Researcher: How does a nanobody cover a small hydrophobic patch ringed by charged side chains? That is the problem at this site on a DUF2922 domain-containing protein from Pseudomonas.

Target sequence: MSQDRFIVSFIADGQPDSRVLAGDTETLSPEEAEALLRVTFTELKSLKISDVQVQKRTKPNETEHDVPGHFKQP

Starting nanobody: EVQLVESGGGLVQPGRSLTLSCAASGFTGDIVEMGWYRQAPGKQRELVAAIVFRLILYADSVKGRFTISRDNAKNSIYLQMNSLRPEDTALYYCAALDRRDLTKDYWGQGTQVTVSS

Backbone model:
Amino acid sequence: MSQDRFIVSFIADGQPDSRVLAGDTETLSPEEAEALLRVTFTELKSLKISDVQVQKRTKPNETEHDVPGHFKQP
Amino acid sequence: EVQLVESGGGLVQPGRSLTLSCAASGFTGDIVEMGWYRQAPGKQRELVAAIVFRLILYADSVKGRFTISRDNAKNSIYLQMNSLRPEDTALYYCAALDRRDLTKDYWGQGTQVTVSS
Repeated sequence: MSQDRFIVSFIADGQPDSRVLAGDTETLSPEEAEALLRVTFTELKSLKISDVQVQKRTKPNETEHDVPGHFKQP
Repeated sequence: EVQLVESGGGLVQPGRSLTLSCAASGFTGDIVEMGWYRQAPGKQRELVAAIVFRLILYADSVKGRFTISRDNAKNSIYLQMNSLRPEDTALYYCAALDRRDLTKDYWGQGTQVTVSS
């Protein structure tokens, strides 16, 4: 089971945004990322999403279970 | 035409296990996500676990205790819930996304899971 994290950048209803997703895979395609965004964040569910870009964020030398999100806190 | 039917809910003691099932029918396109959501009284509905394409996603609160799986032959997903806690008490919904329109999702009617002494 992988706990890799991915930074997903996108445009939602004309507004640039990004989220951090965690999954059990080595790669994440933009199509997969969009579906994950809609499943994970209800405020994105009905928005028009485009320009999805995915960057893997893996730190194998760090304590993975102690790292919550890597983005700024809300 | 599109139907999602949940089953397997019930009343169980803390520490016990349940398996939820969701059977999908009536889909003519590619189902790109099927998953489990739950809503406790007075709270917002939250994701529990989902299979998105070939990926599996779990809420942090259930990792290590719950396992989602899929049976492609039966077009069904399952949620194995181990080490149940009172805070897992909720109405559990099955949901799905169709690849042709990701802004439209489909929901079942829900199955109640109650974890109480």

Modeller: Every structure and binding effect here is computed by a prediction model, not measured. Numbering is sequential along each chain, without an antibody scheme. Initially, binder CDR2 lies across target Ala35 and Leu36, on a helix that also carries Glu31, Glu32 and Val39, while CDR3 reaches target Lys45.

Researcher: What is the verdict on Leu55Lys, Leu57Asn and Asp105Glu in the binder?

Modeller: Detrimental, by prediction. Leu55 rests against target Thr25 and Glu32, Leu57 against target Leu36, and Asp105 against target Lys45. The variant has no reliable placement, so lost hydrophobic packing is only a possible cause. The parent sequence, meaning the best so far, stays.

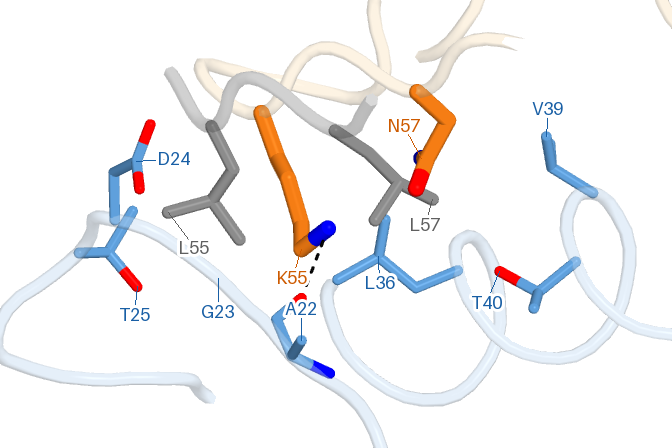
Leu55Lys and Leu57Asn near target Thr25 and Leu36, with old side chains gray, new ones orange and target residues blue. Each close-up shows one of several predicted models, with close polar atoms joined by dashes; the text counts only contacts that most of the models share.

Researcher: Could you say whether the binder attaches better after Leu55Ser and Asp105Asn?

Modeller: Yes, it is predicted to attach far better. Position 55 shifts from target Thr25 and Glu32 to Leu36, and Asn105 hydrogen-bonds to target Lys45 where aspartate simply packed. Binder Val52 and Leu57 also reach target Val39. The smaller serine may let CDR2 settle, though neither replacement is isolated. Both enter the parent sequence.

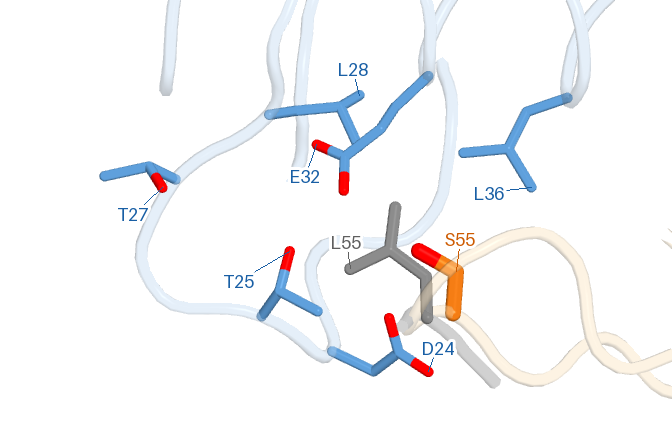
Leu55Ser among target Asp24, Thr25, Glu32 and Leu36.

Researcher: Are Phe53Tyr, Leu97Met and Asp98Thr deleterious?

Modeller: No, they are modelled as advantageous, and all are kept. Tyr53 retains the ring's packing on target Glu31, Glu32 and Ala35 and adds a hydrogen bond to Glu31. Met97 meets target Ala35, whereas leucine only grazed target Val39 and Lys45. Position 98 makes no lasting contact either way.

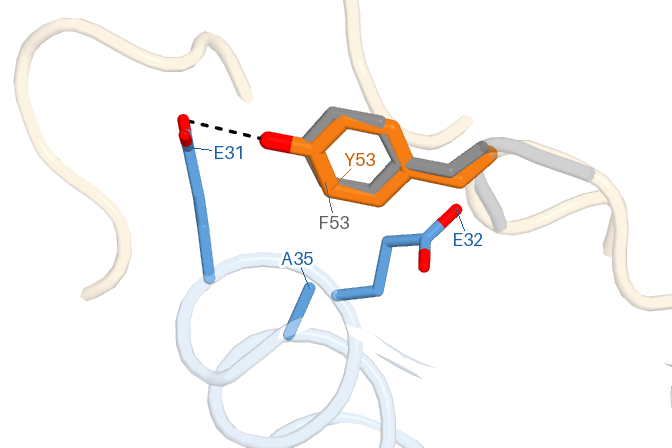
Phe53Tyr beside target Glu31, Glu32 and Ala35.

Researcher: Do Val52Met and Arg54Tyr leave binding unchanged?

Modeller: No, predicted binding drops sharply, with no dependable pose. Val52 sits against target Ala35, Leu36 and Val39, where methionine may be too long. Arg54 hydrogen-bonds to the backbone of target Thr27 and forms a salt bridge with target Glu32, a charge pairing tyrosine cannot supply.

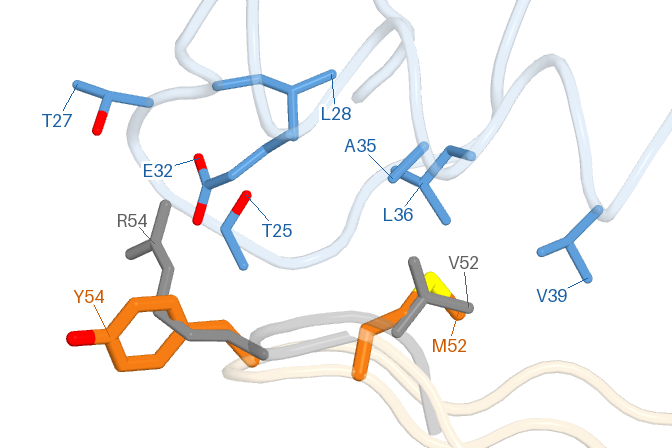
Arg54Tyr and Val52Met laid onto the parent's pose, near target Thr27, Glu32 and Leu36.

Researcher: What is the verdict on Tyr53Val, Arg99Tyr and Leu102Gln?

Modeller: Strongly detrimental in the model. Val53 touches only target Glu32, and target Glu31 loses both its hydrogen bond from Tyr53 and its salt bridge from Arg99. Gln102 keeps leucine's contacts and adds target Ala35 and Arg38, apparently without compensating.

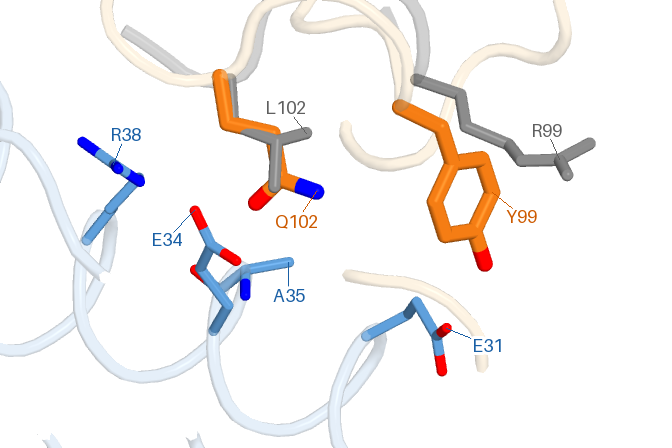
Leu102Gln and Arg99Tyr with target Glu31, Glu34, Ala35 and Arg38.

Researcher: Does the binder attach better with Val52Phe, Arg99His and Thr103Asn?

Modeller: No, it is expected to attach far less well, and its position becomes uncertain. Phenylalanine may crowd the helix where valine fits, and histidine probably gives up the salt bridge to target Glu31. Thr103 has only faint contacts to lose.

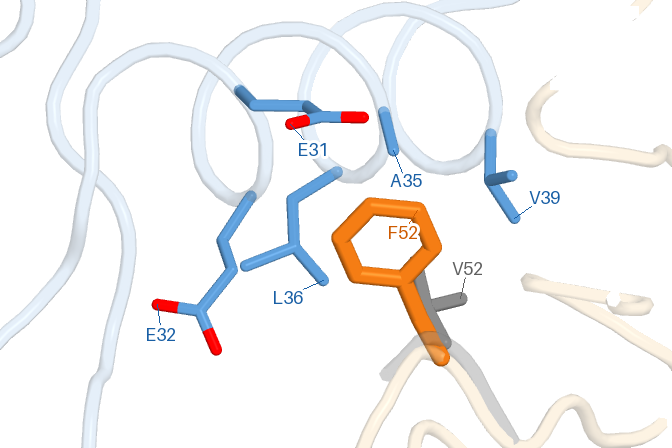
Val52Phe superimposed on the parent's pose, beside target Ala35, Leu36 and Val39.

Researcher: Are Tyr53Val, Thr103Gly and Asn105Gly deleterious?

Modeller: Yes, severely so by prediction, and no convincing complex emerges. The side chains that hydrogen-bond to target Glu31 and Lys45 are gone, and the glycines may also loosen CDR3.

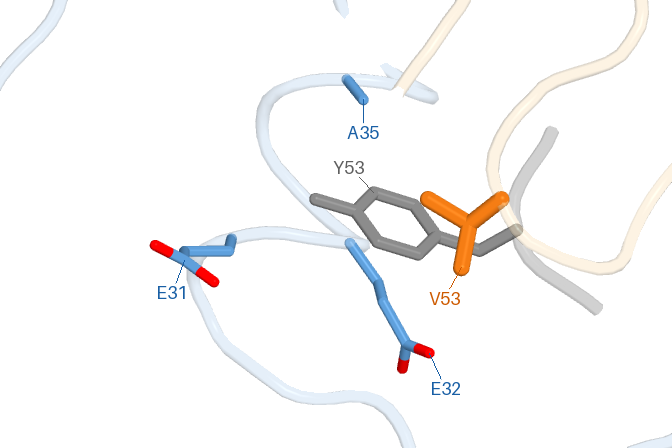
Tyr53Val next to target Glu31, Glu32 and Ala35.

Researcher: Do Thr103Tyr and Asn105Glu leave binding unchanged?

Modeller: No, computed binding falls steeply. Tyr103 leans on target Arg38, which threonine hardly reached, and Glu105 exchanges a hydrogen bond to target Lys45 for a salt bridge. However, binder Leu102 loses its packing on target Glu34 and its backbone hydrogen bond to target Lys45, suggesting that the new contacts displace the loop.

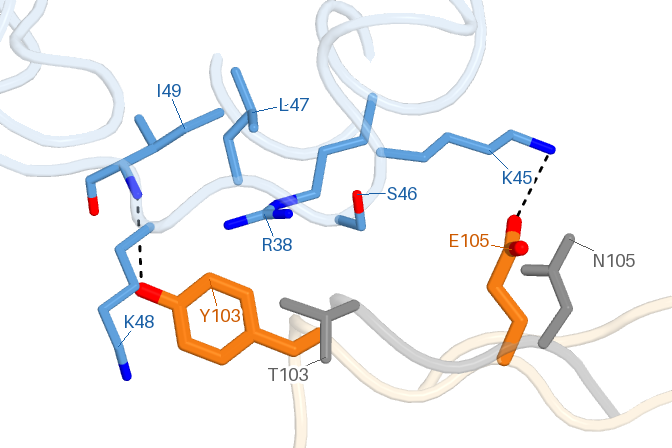
Thr103Tyr and Asn105Glu near target Arg38, Lys45 and Ser46.

Researcher: And the verdict on Tyr53Glu with Thr103Asp?

Modeller: Predicted to be highly detrimental. Glu53 loses the hydrogen bond to target Glu31 and brings negative charge close to target Glu32, which probably repels it. Position 103 still only skims the surface.

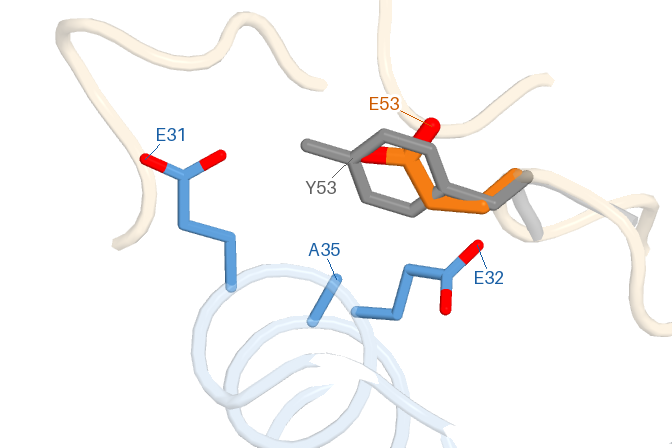
Tyr53Glu alongside target Glu31, Glu32 and Ala35.

Researcher: Could you say whether Tyr53Leu and Leu57Pro improve attachment?

Modeller: No, modelled attachment is weaker. Leu53 keeps contact with target Glu32 but not Glu31 or Ala35, while Pro57 keeps target Leu36 but not Val39. Reduced coverage of the helix is a plausible cause.

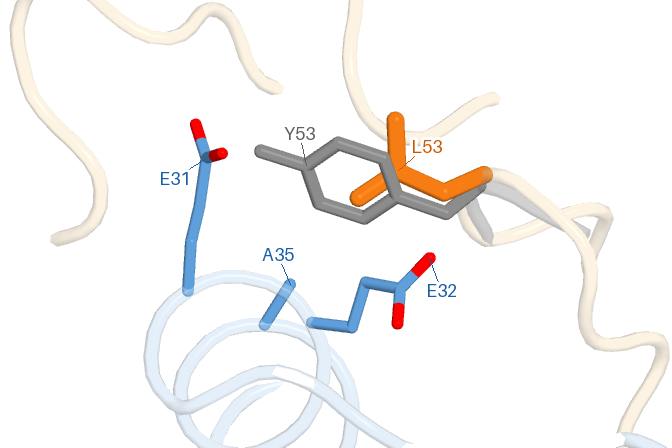
Tyr53Leu with target Glu31, Glu32 and Ala35.

Researcher: Are Val52Pro, Tyr53Gly and Arg54Glu deleterious?

Modeller: Yes, the predicted loss is large, with no trustworthy pose. This variant alters the valine packed on the helix, removes the aromatic ring and reverses the charge that paired with target Glu32. Any of these could contribute.

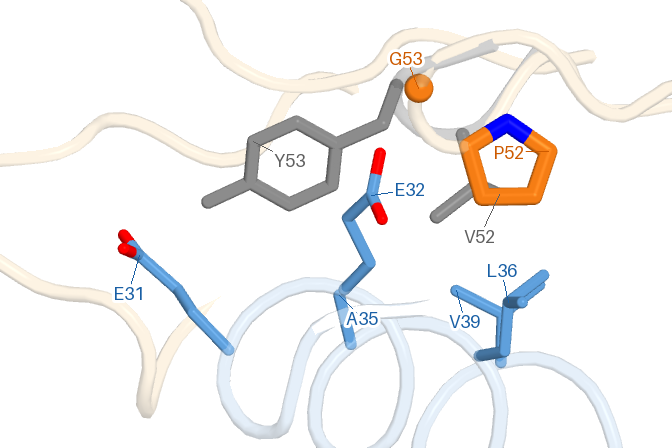
Val52Pro and Tyr53Gly laid onto the parent's pose, near target Glu31, Ala35 and Val39.

Researcher: Do Gly29Ser, Glu33Ala and Arg99Leu leave binding unchanged?

Modeller: No, predicted binding goes up, and all three join the parent sequence. Binder position 29 has no steady contact before or after, Ala33 merely brushes target Val39 where glutamate packed, and Leu99 gives up the salt bridge to target Glu31. Those contacts do not explain the gain. A new backbone hydrogen bond from binder Lys104 to target Lys45 may help, as may removing a charge beside the hydrophobic patch.

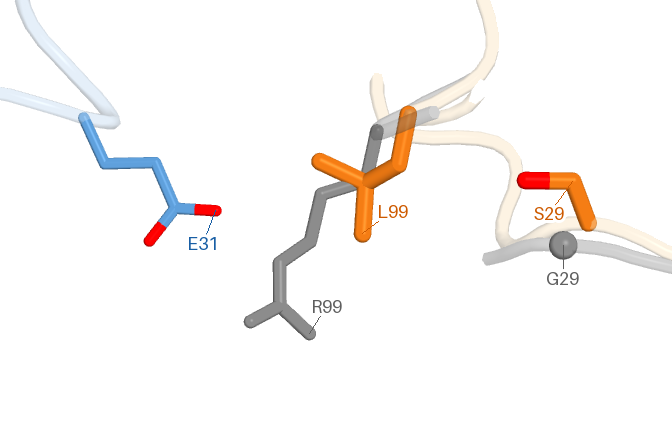
Arg99Leu and Gly29Ser, shown with target Glu31.

Researcher: What is the verdict on Ala33Ile, Val52Met and Ile56Tyr?

Modeller: Very detrimental in the prediction, which cannot place the binder reliably. Larger side chains at binder positions 33 and 52 may crowd target Val39, and replacing Ile56 could disturb its backbone hydrogen bond to target Asp24.

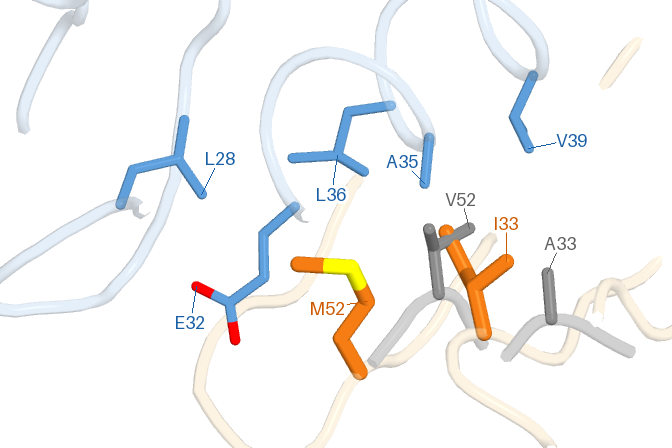
Val52Met and Ala33Ile near target Ala35, Leu36 and Val39.

Researcher: Does the binder attach better after Tyr53Trp, Ile56Leu and Asn105Pro?

Modeller: No, expected attachment is much poorer, and the pose is unresolved. Tryptophan lacks tyrosine's hydroxyl for target Glu31, and proline cannot donate asparagine's hydrogen bonds or offer its side-chain oxygen to target Lys45. Whether Leu56 preserves the backbone bond to target Asp24 is unknown.

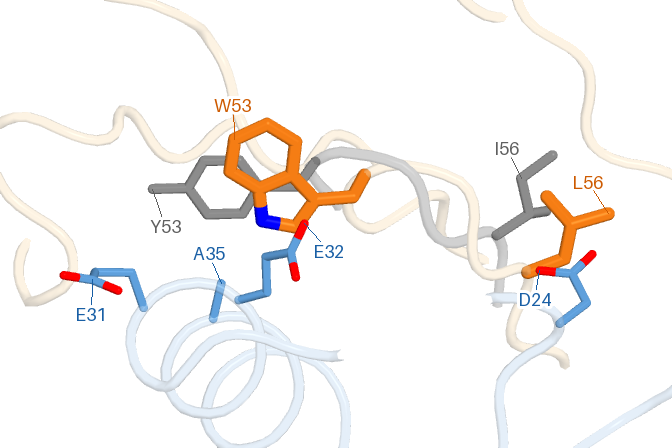
Tyr53Trp and Ile56Leu with target Asp24, Glu31 and Glu32.

Researcher: Are Tyr53Phe, Thr103Lys and Asn105Gln deleterious?

Modeller: Yes, strongly, as modelled. Phe53 and Gln105 still pack but lose their hydrogen bonds to target Glu31 and Lys45. Lys103 keeps target Ser46 and adds Arg38, while binder Ser55 and Ile56 lose their bonds to target Asp24. Packing seems a poor substitute for these polar contacts.

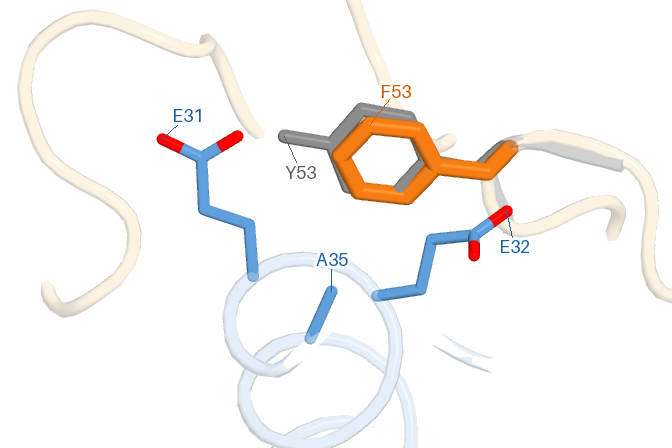
Tyr53Phe beside target Glu31, Glu32 and Ala35.

Researcher: Do Ala50Phe, Val52Ile and Ile56Tyr leave binding unchanged?

Modeller: No, computed binding declines greatly, without a credible arrangement. In the parent, Ala50 just reaches target Val39, Val52 packs against it, and the Ile56 backbone bonds to target Asp24. All three grow, so overcrowding is plausible.

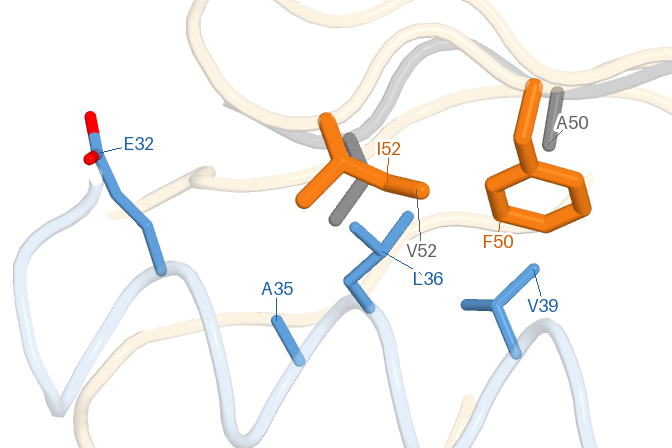
Val52Ile and Ala50Phe near target Ala35, Leu36 and Val39.

Researcher: Your verdict on Tyr53Asn, Leu57Ile and Leu102Ile?

Modeller: Heavily detrimental by prediction, with no settled pose. Asparagine removes the ring lying on the helix. Isoleucine branches closer to the backbone than leucine, which might upset position 57 on target Leu36 and Val39, or position 102 on target Glu34 and Arg38.

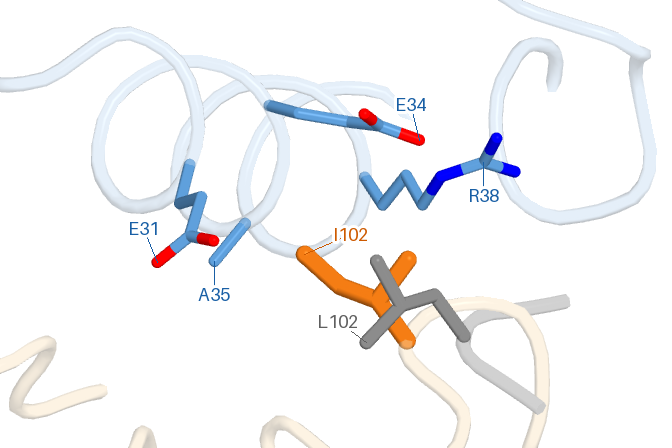
Leu102Ile among target Glu34, Ala35 and Arg38.

Researcher: Could you say whether Val52Thr and Tyr53Phe make it attach better?

Modeller: No, it is predicted to attach far less well, and its placement is doubtful. The shapes change little, but threonine brings a hydroxyl to the hydrophobic patch, while phenylalanine removes the one suited to target Glu31. Where the polar groups sit appears to matter.

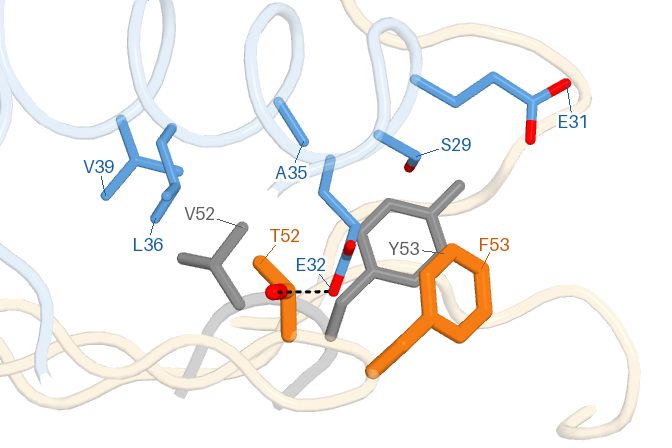
Val52Thr and Tyr53Phe with target Glu31, Ala35, Leu36 and Val39.

Researcher: Are Ser55His, Lys104Phe and Asn105Asp deleterious?

Modeller: Yes, the modelled penalty is large. His55 gains packing on target Thr25 and Leu28 and a hydrogen bond to target Glu32, and Asp105 forms a salt bridge with target Lys45. Yet binder positions 55 and 56 lose their hydrogen bonds to target Asp24, and position 104 its backbone bond to target Lys45. Those losses may outweigh the gains.

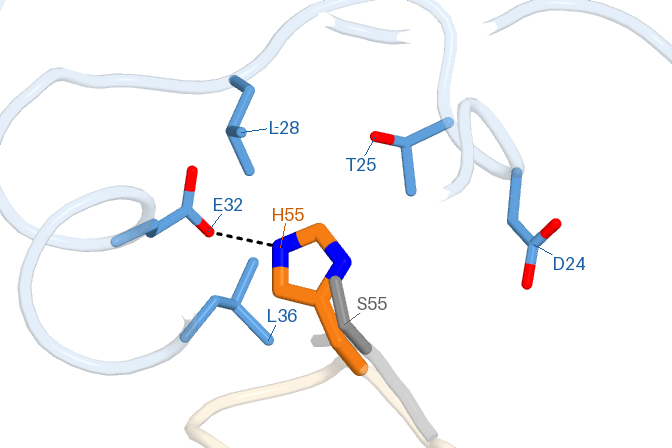
Ser55His among target Asp24, Thr25, Leu28, Glu32 and Leu36.

Researcher: Which design is best overall?

Modeller: The one carrying Gly29Ser, Glu33Ala, Phe53Tyr, Leu55Ser, Leu97Met, Asp98Thr, Arg99Leu and Asp105Asn. It is predicted to bind far better than the starting nanobody, with a confidently modelled interface.

Final sequence: EVQLVESGGGLVQPGRSLTLSCAASGFTSDIVAMGWYRQAPGKQRELVAAIVYRSILYADSVKGRFTISRDNAKNSIYLQMNSLRPEDTALYYCAAMTLRDLTKNYWGQGTQVTVSS

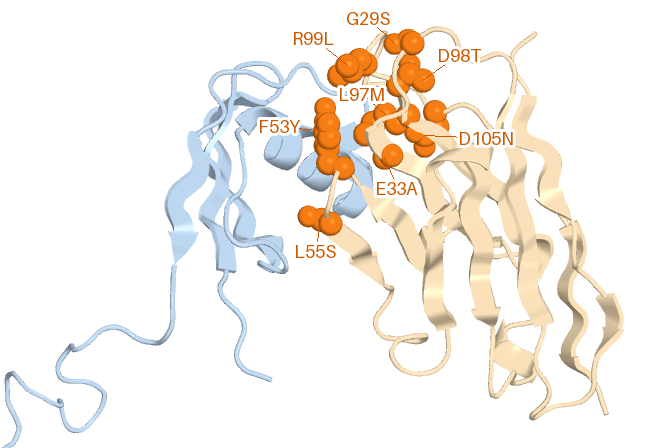
The whole final complex, with the target pale blue, the binder pale orange and side chains that differ from the start as orange spheres.

Researcher: What does this target want from a binder?

Modeller: The predictions favor a hydrophobic center, with binder Leu47, Val52, Leu57 and Met97 covering target Ala35, Leu36 and Val39. Along the acidic rim, they favor a ring with a hydroxyl, Tyr53, for target Glu31, a positive Arg54 for target Glu32, and a small polar Ser55 that joins the Ile56 backbone in bonding to target Asp24. In CDR3, they favor Leu102 against target Glu34 and Arg38, Thr103 against target Ser46, and neutral Asn105 holding target Lys45 together with the backbone at positions 102 and 104.

Because replacements come in groups, each preference is an inference. The predictions argue against extra bulk or polarity at binder position 52, replacing Tyr53 or Arg54, and acidic residues at 105. They also caution against gaining a salt bridge or more packing at the expense of backbone hydrogen bonds.